A tryptophan, with its broad ring and its ability to donate a hydrogen bond, sits in a helix near the amino terminus of the target, a TlpA disulfide reductase family protein from Acidocella sp. The binder is a 67-residue miniprotein. All structures and effects on binding described here are computed, and none has been measured.

Target sequence: MSALGNRAWADEALIGADQAWGQLNPPLPLKGLKFFHPDGTPGSLDEFAGRVVVVNLWATWCPSCKIELPSLNRLAARIKPFGGVVLAISIDDQGMDAVAPFIKAHGYQNLHVATDADGADLDLLGADGIPATVVLRPDGRAVVALEGGADWDTDAVVAFLQKLAGPQKAPVASKSVQGV

Starting binder: QLSPEERERLERAYREFIEKMAERGFRIIIIFDDDLERLEAMFRAFGGKDEEAQEIFRKFMKEIRSQ

Predicted structure:
């Protein structure tokens, strides 16, 4: 099943929306996202619960990825104060053997680096190629996906991600606040 | 809940928006946001200075807001 032409994605956006007009398109949970930490242990999006996550699929051999990566690294620093993270998932089939020296050589220390050597996440997202980016809300639901490169280190992108993060309230029981 | 007619209209508007953006080389895969201000912020972040893309987006937002 092609993830970008993913029938389930498009059908979910159109079929399940029996809601008020402003709720036309509830964010989809990105449950199938697969990645491994640099030490080879499996990762999970649950590790980022409560944070805005910019998931970026890339590879060391991808020219468009290499053009945008410096701006992604700078974005990662800019969104960190409100809990944002750039999860940079490489699809290099050599895994960290290719990725580690590349990251070190370029000084991309702000990226949260991970791998998906099988390229499974490309199929999940239905992307025809890389770079591919998905922005996740603090609840882990995808709100936008973009295929192709972008200039990430802009005030507009930071403002967008900050709005998604919102005022992070401690998880108190959803109390009814009277008068306030 | 949306009436069947309202849902069909919005689904058509969404499909048209996605198709038109793709014609301009914008591969926008998912635009899911119940907060229209965040949706506008997303487009400002990624839509760039392409005037045709801006017009396509404005038409889409007009359809969304005309309820």
């Amino acid at each position: 099943m092609s993830a970008l032409g993913n029938r389930a994605w498009a059908d979910e956006a159109l079929i399940g929306a029996d809601q008020a007009w402003g709720q036309l398109n509830p964010p989809l949970p990105l449950k199938g996202l697969k990645f491994f930490h640099p030490d080879g242990t499996p990762g999970s999006l649950d590790e980022f619960a409560g944070r805005v996550v910019v998931v970026n699929l890339w590879a060391t051999w991808c020219p468009s990825c290499k053009i945008e990566l410096p701006s992604l690294n700078r974005l990662a620093a800019r969104i960190k104060p409100f809990g944002g993270v750039v999860l940079a998932i490489s699809i290099d089939d050599q895994g960290m053997d290719a990725v580690a020296p590349f990251i070190k050589a370029h000084g991309y220390q702000n990226l949260h680096v991970a791998t998906d050597a099988d390229g499974a996440d490309l199929d999940l997202l239905g992307a025809d190629g890389i770079p591919a980016t998905v922005v996740l809300r603090p609840d882990g639901r995808a709100v936008v996906a973009l295929e192709g490169g972008a200039d990430w280190d802009t005030d507009a992108v930071v403002a967008f991600l900050q709005k998604l993060a919102g005022p992070q309230k401690a998880p108190v029981a959803s109390k009814s606040v009277q008068g306030v | 809940q949306l009436s069947p007619e309202e849902r069909e209209r919005l689904e058509r508007a969404y499909r048209e928006f996605i198709e038109k953006m793709a014609e301009r080389g914008f591969r926008i895969i998912i635009i899911f946001d119940d907060d229209l201000e965040r949706l506008e912020a997303m487009f400002r972040a990624f839509g760039g200075k392409d005037e045709e893309a801006q017009e396509i987006f404005r038409k889409f937002m007009k359809e969304i807001r005309s309820q």

Each round alters the binder's parent sequence, the best found so far. At the outset, the model cannot place the binder on the target with confidence.

The first round puts aspartate in place of Glu63, in the binder's third helix, and is predicted to be neutral. The shorter side chain keeps its charge, and the binder's position remains uncertain.

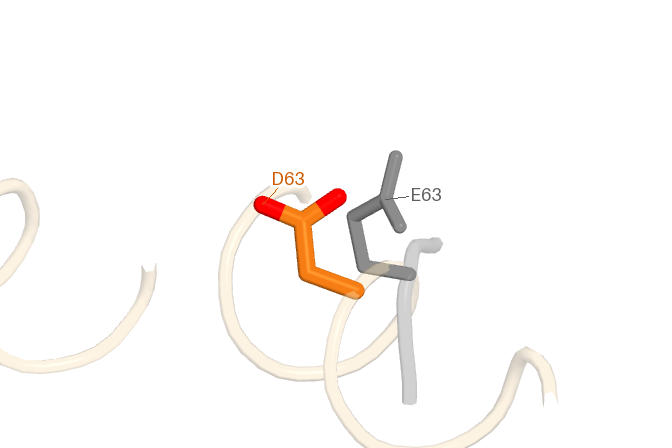
Aspartate in place of Glu63, with no target residue near enough to draw; close-ups show old side chains in gray, new ones in orange and target residues in blue. Only one of the repeated predictions is pictured each time, with dashes for its possible hydrogen bonds; the description keeps to bonds found in a majority of the models.

Asparagine in place of Asp33, in a loop, is inferior by the score. A negative charge is removed, but neither version docks reliably, so no contact explains the decline.

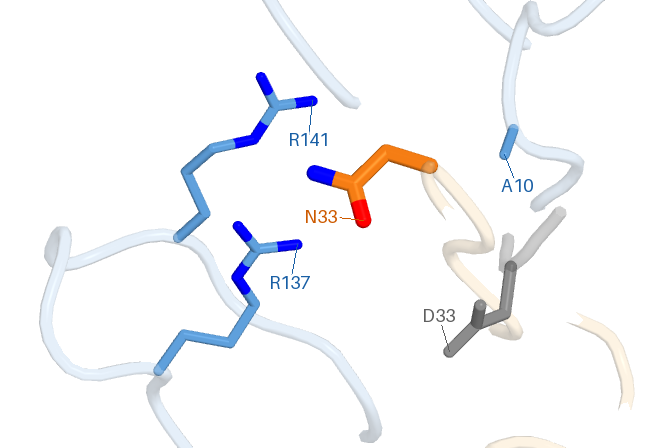
Asparagine in place of Asp33, with target Ala10, Arg137 and Arg141.

Lysine in place of Phe46, in the second helix, is predicted to weaken binding. Trading an aromatic ring for a charge may cost hydrophobic packing, though there is still no dependable complex to examine.

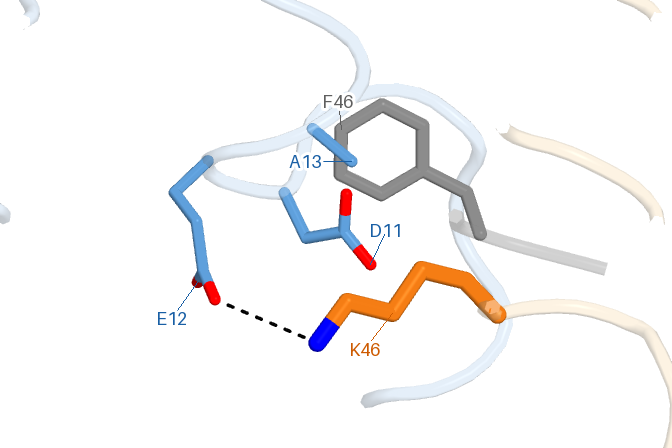
Lysine in place of Phe46, with target Asp11, Glu12 and Ala13.

With glycine in place of Ile30, in the binder's strand, the design is far more likely to bind, by the model. A defined complex appears, in which Gly30 forms a backbone hydrogen bond with Ala145 on a target strand. Glycine is usually a poor strand former, but here the absence of a side chain probably lets the two backbones meet. This becomes the parent sequence.

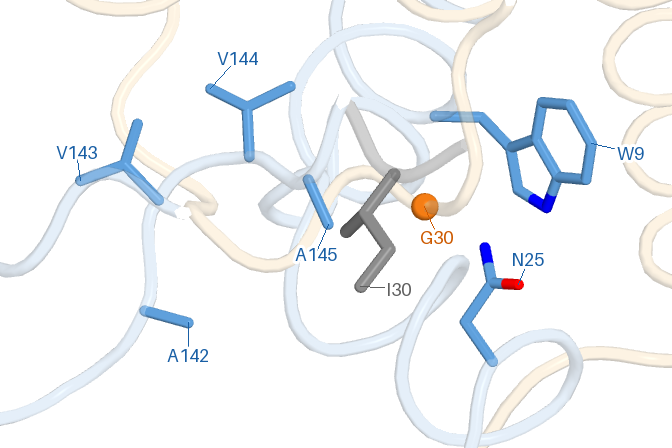
Glycine in place of Ile30, with target Trp9, Asn25 and Ala142 through Ala145.

Aspartate in place of Glu11, in the first helix, leaves the score about level. Glutamate rests against target Leu24, whereas aspartate only grazes it, suggesting that this contact contributes little. Glu11 stays.

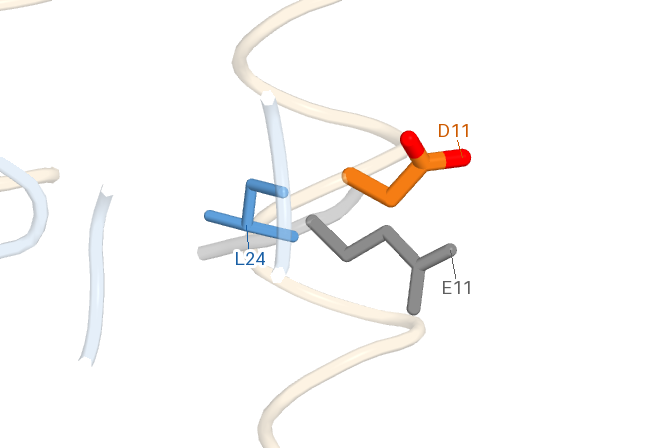
Aspartate in place of Glu11, with target Leu24.

Tyrosine in place of Phe32, in the loop after the strand, is predicted to be beneficial. Both rings lie against target Leu28 and Ala142 through Ala145, and both residues make a backbone hydrogen bond to Val143. The binder shifts, losing the ring's contact with target Asn25 while bringing its own Ile29 against target Gly126. No hydrogen bond is seen for the added hydroxyl, so the gain may come from the adjusted fit. Tyr32 is carried forward.

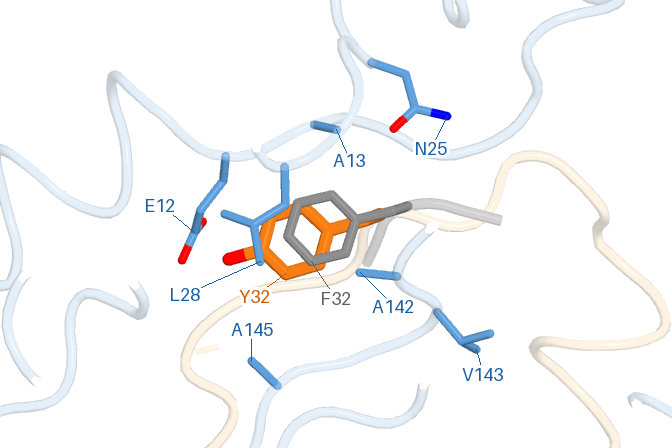
Tyrosine in place of Phe32, with target residues including Asn25, Leu28, Val143 and Ala145.

The next round, isoleucine in place of Arg38 in the second helix, makes little predicted difference. Arginine touches target Leu164 and Arg137, the latter a like charge. Isoleucine removes that pairing and lies against target Lys163 and Leu164, while the binder moves and its Leu10 meets target Leu24. The chemistry looks more compatible, yet it brings no clear advantage, and the parent sequence stands.

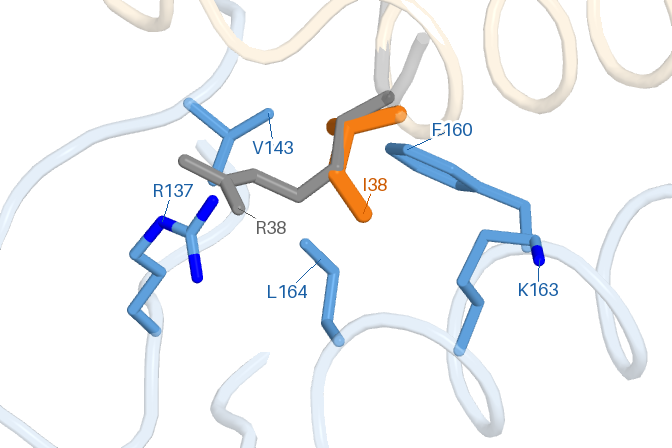
Isoleucine in place of Arg38, with target Arg137, Lys163 and Leu164 among the residues shown.

Aspartate in place of Glu11, now tried alongside Tyr32, is predicted to be neutral. This time the binder shifts so that aspartate sits against target Leu24, which glutamate had only brushed. The closeness of this contact again seems unimportant, and the replacement is not kept.

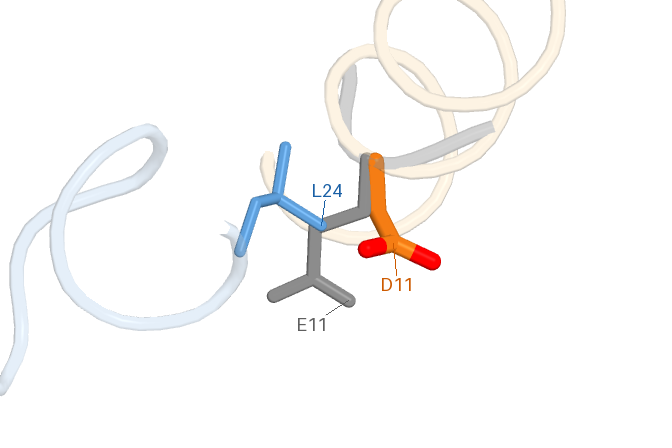
Aspartate in place of Glu11 in the Tyr32 design, with target Leu24.

Valine in place of Leu39, in the second helix, scores about the same as the parent sequence. Leucine has no consistent target partner, and valine only skims target Trp21. As the binder resettles, its Phe26, Leu36 and Phe46 gain contacts while Tyr32 and Ala45 lose some. These changes may offset one another, and Leu39 remains.

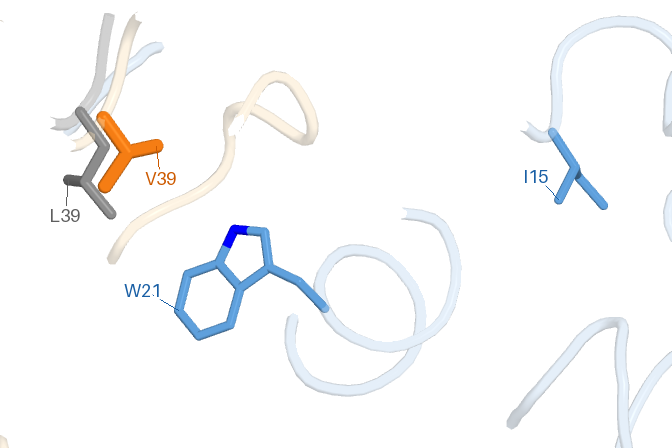
Valine in place of Leu39, with target Ile15 and Trp21.

Valine in place of Ala45, farther along that helix, is predicted to weaken binding greatly. Alanine fits against Ala156 and Val157 on a target helix. Valine touches both and reaches Phe160 too, but the binder is displaced. Its branched side chain, also less suited to a helix, probably takes more room than this junction allows.

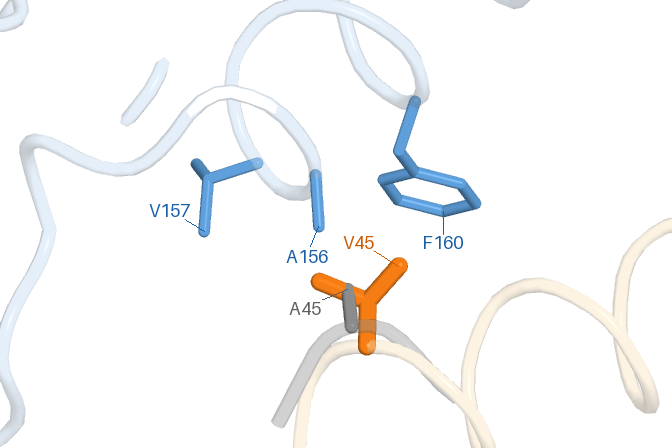
Valine in place of Ala45, with target Ala156, Val157 and Phe160.

Asparagine in place of Tyr32 is far inferior by the score. Tyrosine covers the largely nonpolar patch around target Leu28 and Val143, whereas with asparagine the model no longer finds a reliable docking position. Since phenylalanine also supports a defined complex, the ring appears to be what matters most.

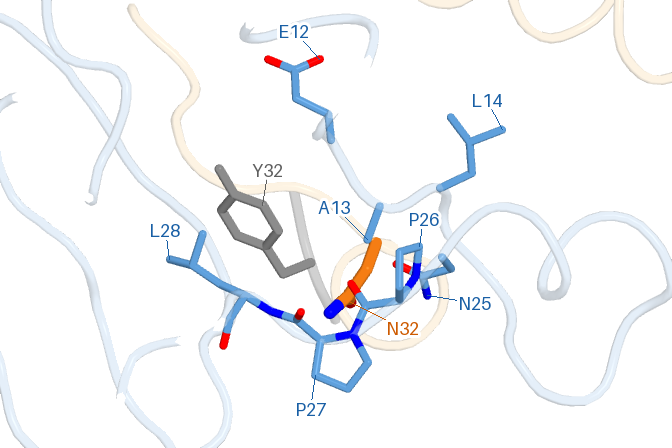
Asparagine in place of Tyr32, with target Glu12 through Leu14 and Asn25 through Leu28.

Methionine in place of Gly30 makes the design much less likely to bind, by the model. The backbone hydrogen bond to target Ala145 survives, and the side chain adds contact with that residue. However, the binder shifts: although its Leu36 reaches target Asp18, its Ile29 leaves Gly126, its Tyr32 leaves Val144, and its Asp33 loses a salt bridge to Arg137. Taken with the original isoleucine, this suggests that bulk here prevents the surrounding residues from seating properly.

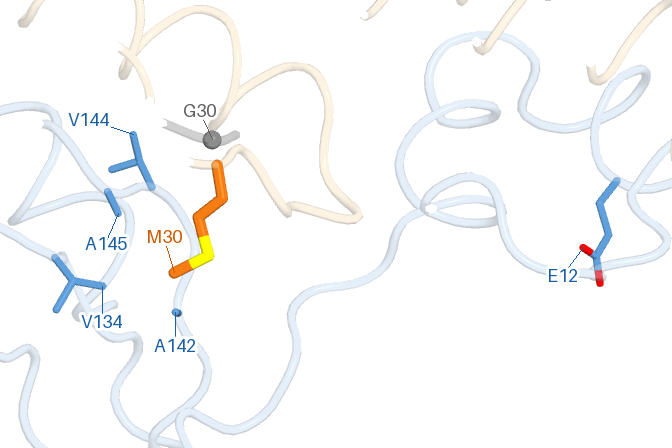
Methionine in place of Gly30, with target residues including Val134, Val144 and Ala145.

One round combines arginine in place of Phe26, proline in place of Leu36 and isoleucine in place of Arg38, and is predicted to strengthen binding greatly. Phe26, in the loop before the strand, has no steady partner, whereas arginine hydrogen-bonds to the backbone of target Gly149. Neither residue at position 36 engages the target consistently, though proline may suit the start of the second helix. Ile38 again exchanges the like-charge contact with target Arg137 for packing against Lys163, and retains Leu164. Elsewhere, binder Arg7 gains a hydrogen bond to target Gln23, and binder Asp33 loses its backbone bond to Val143. Ile38 alone was neutral and the other two are untested singly, so the credit belongs to the set. All three enter the parent sequence.

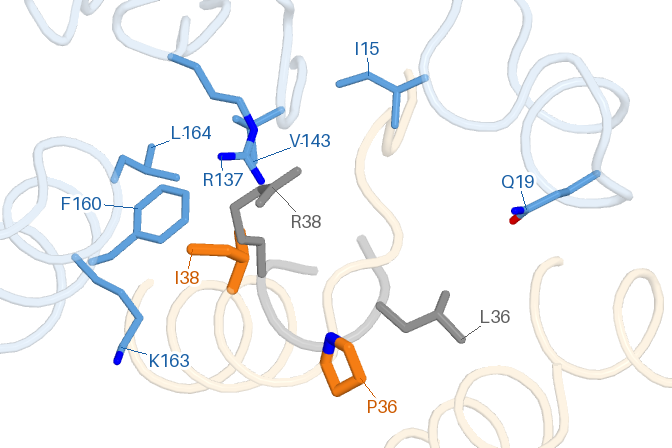
Isoleucine in place of Arg38 and proline in place of Leu36, with target residues including Gln19, Arg137, Lys163 and Leu164.

Aspartate in place of Glu40, in the second helix, is predicted to be deleterious. Neither residue has a lasting target contact, yet binder Arg26 loses its bond to target Gly149. Aspartate favors helices less than glutamate does, so an indirect effect is plausible, but the contacts do not establish one.

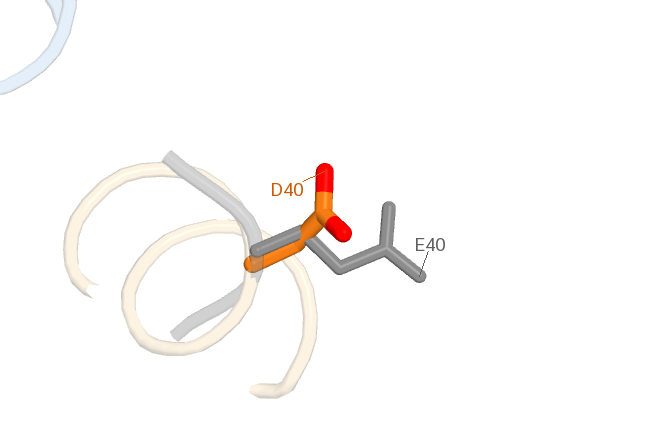
Aspartate in place of Glu40, with no target residue near enough to draw.

Leucine in place of Tyr14, in the first helix, is inferior by the score. Tyrosine lies against target Trp21 and Asn25 and hydrogen-bonds to the latter. Leucine keeps Trp21 and meets Leu24, but offers no polar group. In the shifted complex, binder Leu2, Arg7 and Ile31 lose contacts with target Ala20, Gln23 and Trp21, respectively. New contacts from binder Glu11 and Arg27, including the latter's salt bridge to target Asp128, apparently do not compensate.

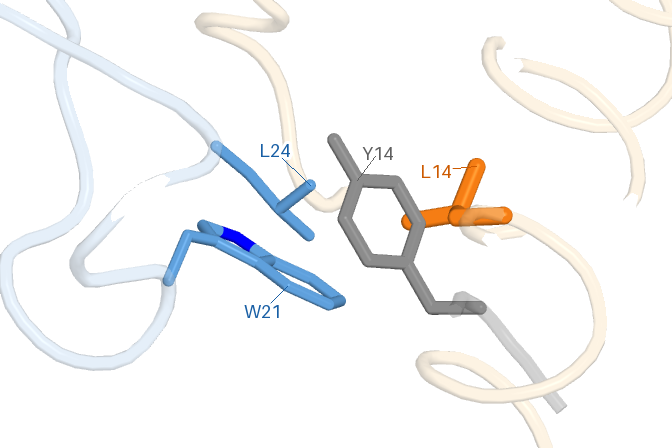
Leucine in place of Tyr14, with target Trp21 and Leu24.

Together, aspartate in place of Glu11, valine in place of Leu39 and methionine in place of Phe43 leave the design far less likely to bind, by the model. Position 11 gives up target Leu24, Asp11 and Val39 of the binder only graze target Trp21, and position 43 has no steady partner in either form. The binder moves, and its Leu2 leaves target Ala20. The first two replacements were individually neutral in earlier parents. Losing Phe43 might disturb the binder's own core, but this round cannot separate that from a combined effect.

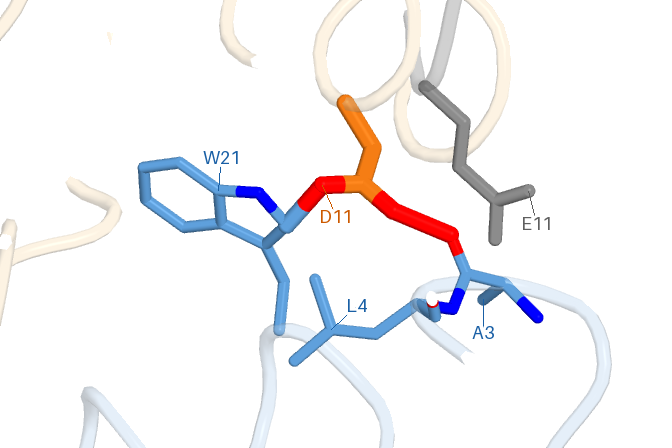
Aspartate in place of Glu11 in the triple variant, with target Ala3, Leu4 and Trp21.

The best design overall carries Arg26, Gly30, Tyr32, Pro36 and Ile38. It is far superior to the starting binder by the score, and its interface is modelled with confidence.

Final binder: QLSPEERERLERAYREFIEKMAERGRRIIGIYDDDPEILEAMFRAFGGKDEEAQEIFRKFMKEIRSQ

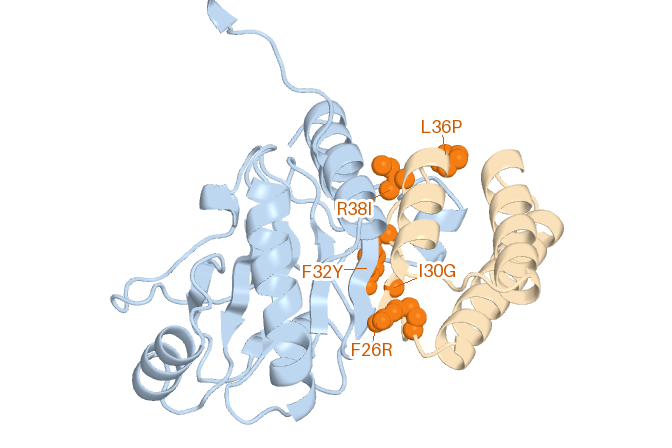
The final complex, with the target in pale blue, the binder in pale orange and side chains that differ from the start as orange spheres.

Against this target, the predictions favor a binder that pairs its backbone with the strand from Val143 to Glu147. That pairing runs from binder Arg27 to Tyr32, and works best with glycine at position 30 and an aromatic ring, preferably tyrosine, at 32. On one side, target Trp21 is surrounded by binder Leu10, Tyr14, Ile31, Phe60 and Ile64, with Tyr14 supplying both a ring and a hydrogen bond to target Asn25. On the other, the target's hydrophobic surface around Val157 and Phe160 receives binder Met42, Phe46 and a small alanine at 45.

Polar links complete the modelled interface: binder Asp33 to target Arg137, Glu37 to Lys163, Arg7 to Gln23, and Arg26 to Gly149, the last introduced together with Pro36 and Ile38. The predictions disfavor bulk at binder positions 30 and 45, loss of the rings at 14, 32 and 46, asparagine at 33 and aspartate at 40. Where the two proteins already fit closely, an added contact can cost more than it gains.